# Mutating a minibinder against a GNAT family acetyltransferase

The target is a GNAT family acetyltransferase from Bacillales, possibly a single domain of it.

Target sequence: MKIFHEVPNPREYLELRNCTKDEDMVKTALEHSIFSAIIRDDHSELIGMGRIIGDGGRFFQIVDVAVKPSEQDEEIKHMIMDEIMDFLRQNAPLGAEVLLMADVPSIPFYQTYGFHYTYPQSISLSKTL

Starting minibinder: QESFTPAEEKVADKILLDLYKDPPKSREEILRRARKIIKENGEDPDNARILDFMLHTFAAQLQ

The two are predicted to dock like this:
């Protein structure tokens, strides 16, 4: 396994995310990443990713943390998060807000990186266009 | 308002996982299952912050 600081191409992104989103939408989204880390196996196949979006100063959001299911998936997820947190440590101003949306089973994993519920000060709301 | 303590977060994690695996059908069910887990983990089963969090999180699923 080897880690790279780059965005995946849209096709391999869609395959890893197992989604049917428009390729042009994905290309635009990936191009707006502040930072992106990917992991490839020994056959150069994309097996993990994570990226950061935001304004570069006040608000950063970790998105698209995704790992291909395997016996090593938890190790891969840690490798990605370590790269993400290293980037934030080096590049985010003190006092910046770093947010993510976690699936419920993954909440304890993210808490090991210092993430906490924002409740009761706030709670997330969403709308799909 | 104060953030959750580490002990409260651990209990909240367990309740969310339980409700995620077996979606509740009513507000009463959410509260009953949450209070049980809170008590089993050594916290006050009437902890309003945890209970309110679970209601806010799952209220939309009941509609």

All structures and binding effects here are computed predictions, and experiments might show something different.

## Design 1: Glu9Asn

Our model suggests that Glu9Asn hinders recognition of the target, so the starting design remains the running best. Glu9, in the binder's first helix, lies against the target's His116 and Tyr117, hydrogen bonding to the histidine and to the tyrosine's backbone. The shorter, uncharged asparagine leaves the binder without a reliable placement, suggesting that reach, charge or both matter here.

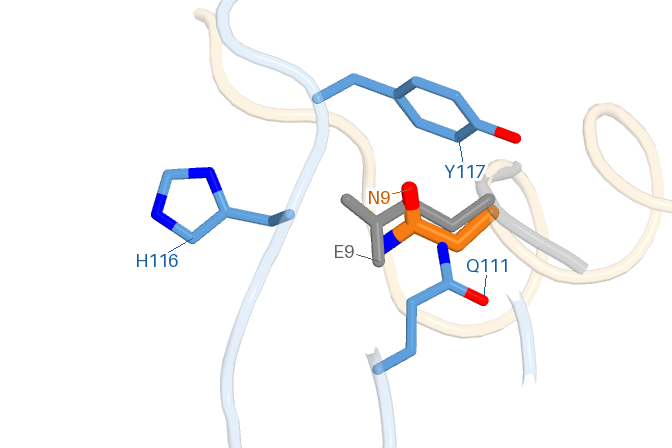
Glu9Asn beside target Gln111, His116 and Tyr117, with the old side chain gray, the new one orange and target residues blue. Here and below, any dashes link polar atoms that lie close in one sampled model; the text counts only contacts that most of the models share.

## Design 2: Ser3Thr and Phe4Arg

For binding, Ser3Thr with Phe4Arg is predicted to be detrimental, and the pair is dropped. In the binder's N-terminal loop, position 3 only grazes the target either way, but Phe4 rests against target Tyr117 and Tyr119. Arginine trades that packing for a hydrogen bond to the Tyr119 backbone. Binder Asp52 also bonds to Tyr119, while Gln1 loses its backbone bond to target Gln121 and Glu9 releases His116. Lost aromatic packing is a plausible cause, though neither mutation is tested alone.

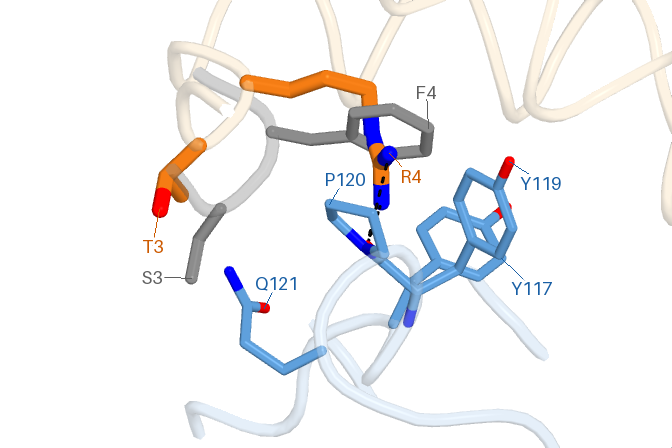
Ser3Thr and Phe4Arg with target Tyr117, Tyr119, Pro120 and Gln121.

## Design 3: Phe53Tyr

Phe53Tyr roughly matches the running best in predicted binding and is not adopted. Either ring, projecting from the binder's third helix, meets target Tyr117 and Tyr119, so the hydroxyl seems to add little. Binder Gln1 loses its bond to Gln121, and His56 its packing against Tyr119, without evident net cost.

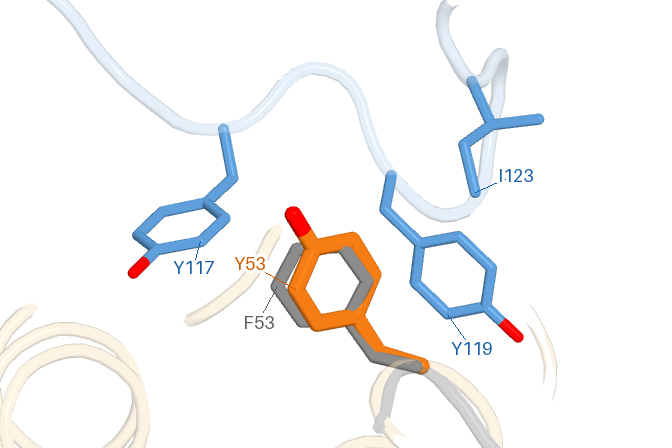
Phe53Tyr with target Tyr117, Tyr119 and Ile123.

## Design 4: Glu9Gly and Leu16Glu

The model suggests that Glu9Gly with Leu16Glu severely hinders recognition, and neither is kept. No dependable binding arrangement emerges. Glycine removes the side chain that bonds to the target's His116–Tyr117 loop and tends to loosen helices, while glutamate puts a charge where binder Leu16 covers Tyr117. Either could be responsible.

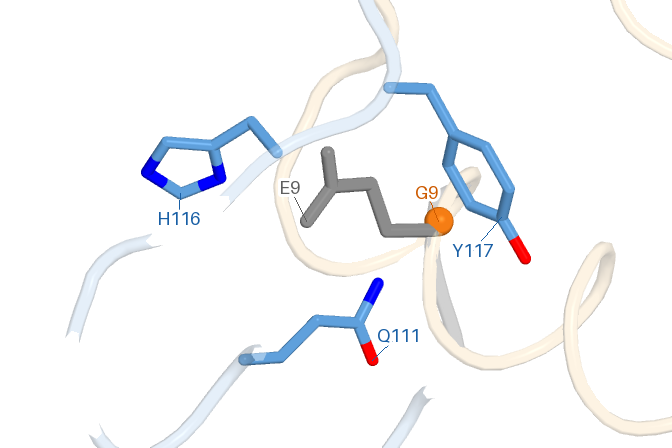
Glu9Gly, with the variant laid onto the earlier design's pose, beside target Gln111, His116 and Tyr117.

## Design 5: Glu2Gln

Glu2Gln is expected to be neutral for binding, so Glu2 stays. This binder loop residue brushes target Pro120 and Gln121, and glutamine brushes just Pro120. So far out on the rim, the charge probably has little to do.

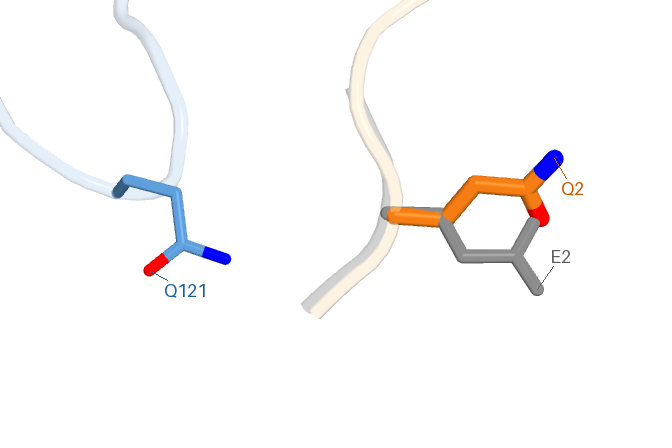
Glu2Gln near target Gln121.

## Design 6: Arg49Met

Arg49Met outperforms the starting design in predicted binding and becomes the running best. Arg49, in the binder's third helix, hardly reaches target Tyr119, whereas methionine settles against both Tyr119 and Pro120. A flexible, nonpolar chain likely suits those rings better than a charged group that prefers water. The backbone hydrogen bond to target Gln121 also passes from binder Gln1 to Glu2.

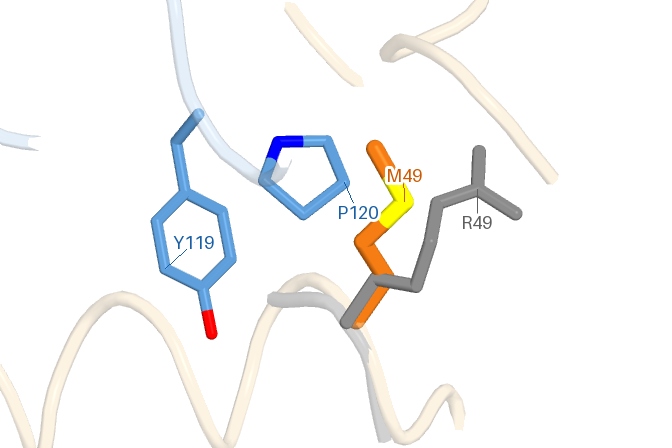
Arg49Met with target Tyr119 and Pro120.

## Design 7: Asp13Leu and His56Glu

Our model suggests that Asp13Leu with His56Glu strongly impairs recognition, and both are discarded. Asp13, in the binder's first helix, sits against target Pro108 and hydrogen bonds to Gln111 and Tyr117. Leucine contacts Ile107 and Pro108 but cannot make those bonds. In the third helix, glutamate only skims target Tyr119 and Ile123, where His56 lay against Tyr119.

The neighbors shift too: binder Glu9 loses its bond to the Tyr117 backbone, Ala12 leaves that tyrosine, and Leu17 moves from target Pro105 to Val104. Asp13 may help hold the first helix in register, but the two effects cannot be separated.

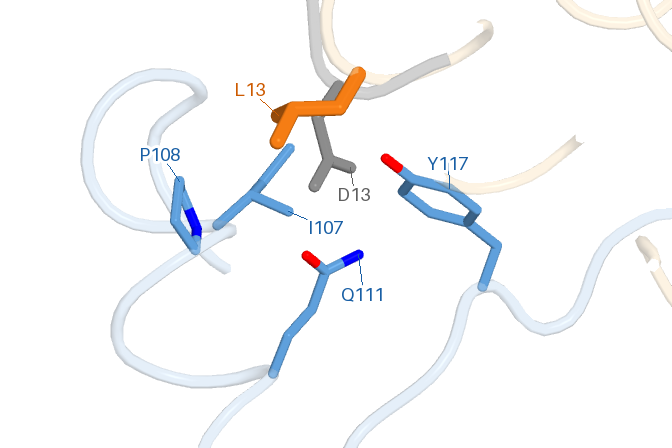
Asp13Leu with target Ile107, Pro108, Gln111 and Tyr117.

## Design 8: Glu9Asp

For binding, Glu9Asp is predicted to be detrimental, and glutamate is retained. Aspartate preserves the charge but is a methylene shorter. It loses the hydrogen bonds to target His116 and the Tyr117 backbone, keeping only glancing contact with Gln111 and Tyr117. Charge without reach appears insufficient.

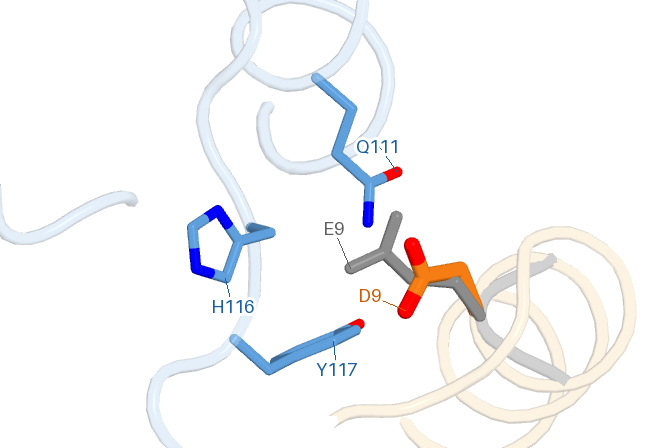
Glu9Asp with target Gln111, His116 and Tyr117.

## Design 9: Ala12Leu and Phe53Asp

Ala12Leu with Phe53Asp falls far below the running best in predicted binding and is set aside. Leucine in the binder's first helix still meets target Tyr117, as alanine did. Aspartate at 53 keeps Tyr119 but loses Tyr117, and binder Met49 also comes off Tyr119. Replacing a ring with a carboxylate between these tyrosines is the likelier problem, although leucine may contribute.

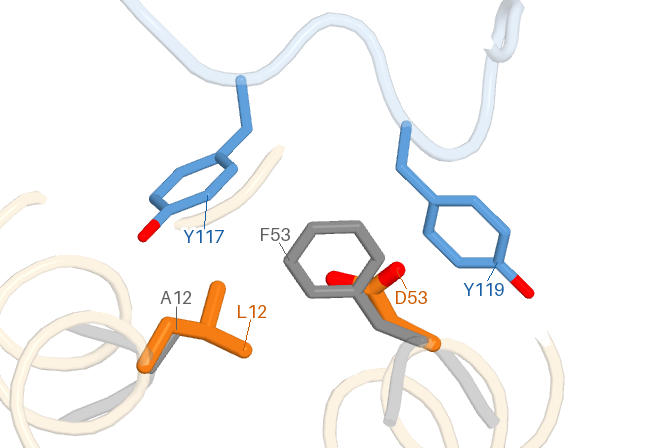
Ala12Leu and Phe53Asp with target Tyr117 and Tyr119.

## Design 10: Ala12Phe and Leu16Glu

The model suggests that Ala12Phe with Leu16Glu greatly hinders recognition, so the running best stands. Both binder positions previously touched target Tyr117, and now the complex cannot be placed with confidence. Phenylalanine may crowd the tyrosine, and burying glutamate beside it would be costly. Leu16Glu has now appeared in two heavy losses, though never alone.

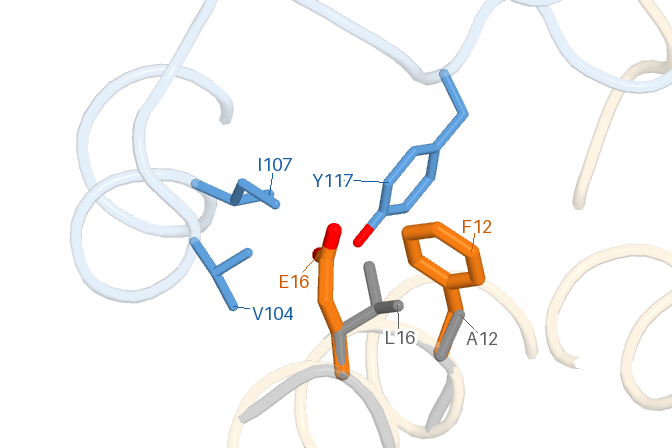
Ala12Phe and Leu16Glu, with the variant laid onto the earlier design's pose, beside target Val104, Ile107 and Tyr117.

## Design 11: Tyr20Ala

Tyr20Ala is expected to be detrimental to binding and is not carried forward. Tyr20, late in the binder's first helix, covers target Val104 and Pro105, while alanine makes no lasting contact. Binder His56 gains a hydrogen bond to Tyr119, but this apparently cannot repay the lost nonpolar surface.

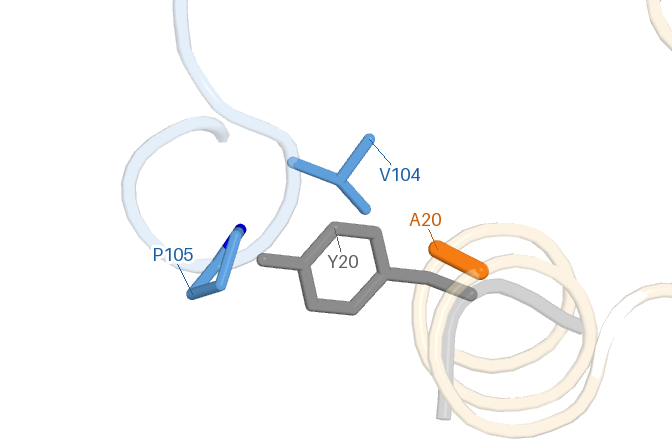
Tyr20Ala with target Val104 and Pro105.

## Design 12: Glu9Arg

Glu9Arg badly underperforms the running best in predicted binding and is rejected. The binder again has no trustworthy placement. Arginine has ample length, but it donates hydrogen bonds where glutamate accepts them. Together with the asparagine and aspartate results, this suggests that the target's His116–Tyr117 loop favors an acceptor with glutamate's reach.

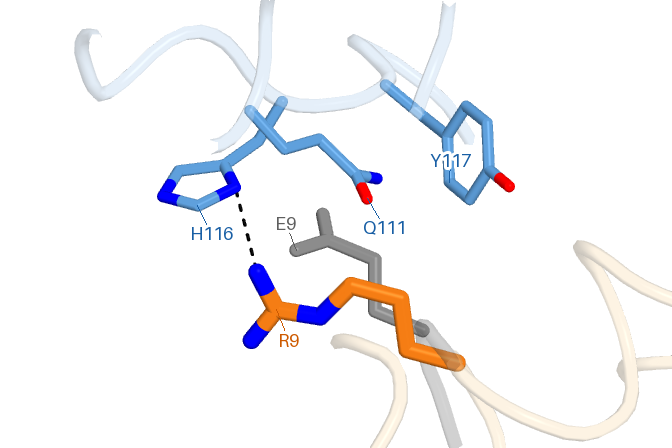
Glu9Arg with target Gln111, His116 and Tyr117.

## Design 13: Ala12Val and His56Ile

Our model suggests that Ala12Val with His56Ile enhances recognition, and this becomes the running best. The partners are unchanged, target Tyr117 for valine and Tyr119 for isoleucine, while binder Phe53 now also reaches target Ile123. Compact, branched hydrocarbons may fit these rings more snugly, though neither mutation can take the credit alone.

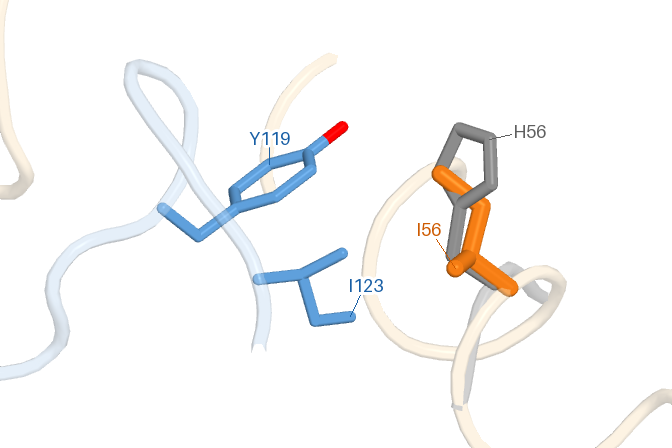
His56Ile with target Tyr119 and Ile123.

## Design 14: Phe58Gln

For binding, Phe58Gln is predicted to be beneficial, and it joins the running best. Neither residue at this position in the binder's third helix makes persistent contact with the target, so the contacts do not explain the gain.

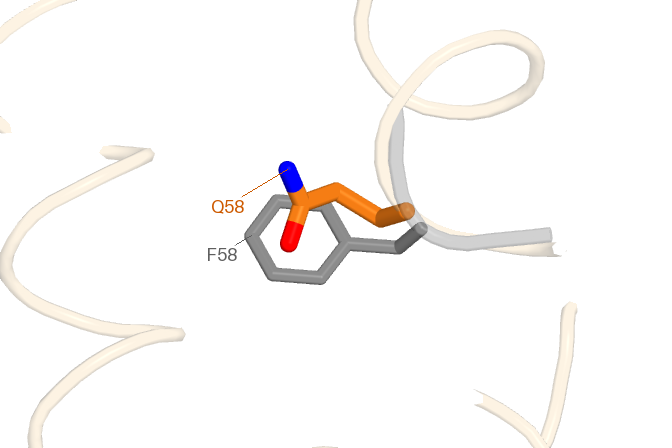
Phe58Gln, with no target residue close enough to be drawn.

## Design 15: Asp13Arg and Leu17Gln

Asp13Arg with Leu17Gln trails the running best by a wide margin in predicted binding, and neither is kept. The arrangement of the complex becomes uncertain. Arginine brings bulk and opposite charge where binder Asp13 bonds to target Gln111 and Tyr117, and glutamine makes Leu17's contact with target Pro105 polar. Both changes plausibly hurt.

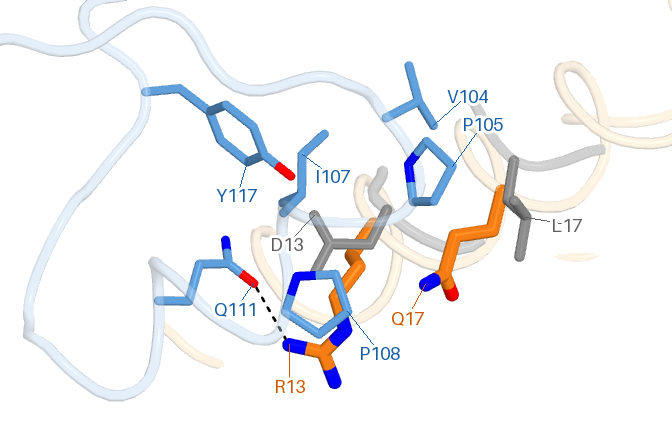
Asp13Arg and Leu17Gln with target Val104, Pro105, Ile107, Pro108, Gln111 and Tyr117.

## Design 16: Glu2Thr

The model suggests that Glu2Thr has little effect on recognition, so the running best is unchanged. The binder's backbone bond to target Gln121 gives way to light contact with Tyr119, Pro120 and Gln121. That bond seems dispensable.

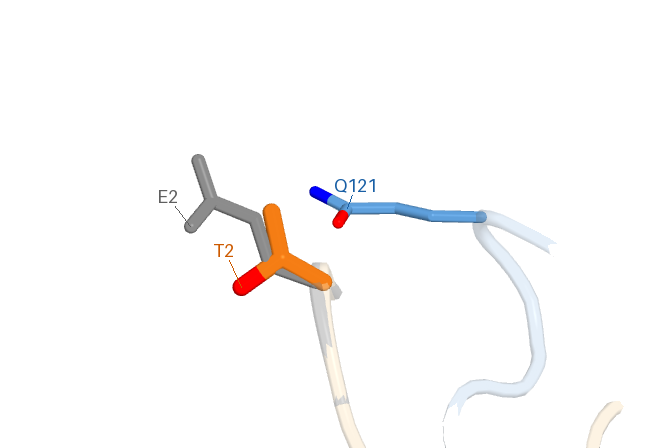
Glu2Thr near target Gln121.

## Design 17: Glu2Leu

Glu2Leu is predicted to be neutral for binding and is not adopted. Leucine likewise loses the backbone bond and only grazes target Pro120 and Gln121. Acidic, polar and nonpolar residues all fare alike here, as one would expect of a loosely held terminus.

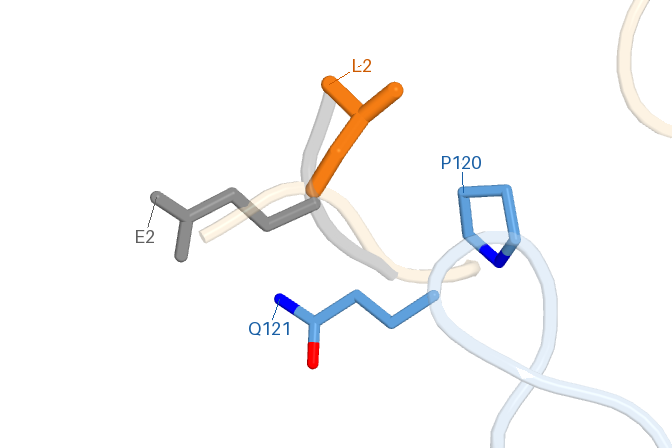
Glu2Leu near target Pro120 and Gln121.

## The final design

The overall best is design 14, carrying Ala12Val, Arg49Met, His56Ile and Phe58Gln. Its predicted binding is far better than the starting design's, and its interface is modelled with confidence.

Final sequence: QESFTPAEEKVVDKILLDLYKDPPKSREEILRRARKIIKENGEDPDNAMILDFMLITQAAQLQ

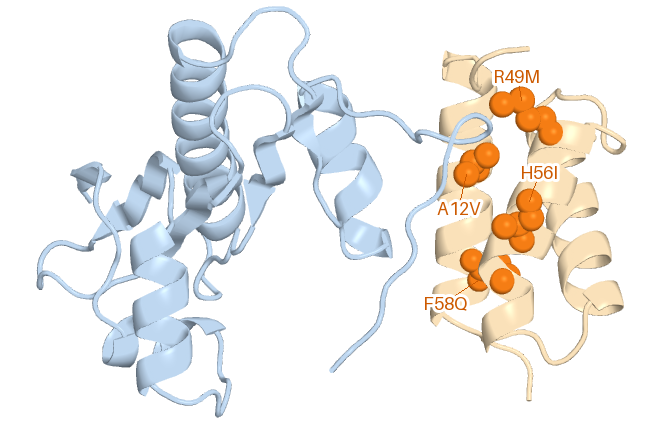
The whole final complex, with the target pale blue, the binder pale orange and side chains that differ from the start as orange spheres.

## What this target wants from a binder

The predictions favor nonpolar cover around the target's Tyr117 and Tyr119. Binder Phe4 and Phe53 span both rings, with tyrosine also tolerated at 53. Val12 and Leu16 flank Tyr117, Met49 and Ile56 flank Tyr119, and Phe53 and Thr57 extend to target Ile123. Further along, binder Leu17 and a large side chain such as Tyr20 cover the target's Val104–Pro105 patch.

They also favor keeping the acidic anchors. Binder Glu9, which ends up bonding to target Gln111, His116 and the Tyr117 backbone, tolerates none of the replacements tried. Asp13 bonds to Gln111 and Tyr117, though its importance is inferred only from paired mutations.

The changes to avoid, by these predictions, are shortening Glu9 or reversing its charge, and trimming Tyr20. Charges at binder positions 4, 16, 53 and 56, and residues larger than valine at 12, also look risky, but each was tried only alongside another change. Position 2 is permissive, and glutamine is favored over phenylalanine at 58 for reasons the interface does not reveal.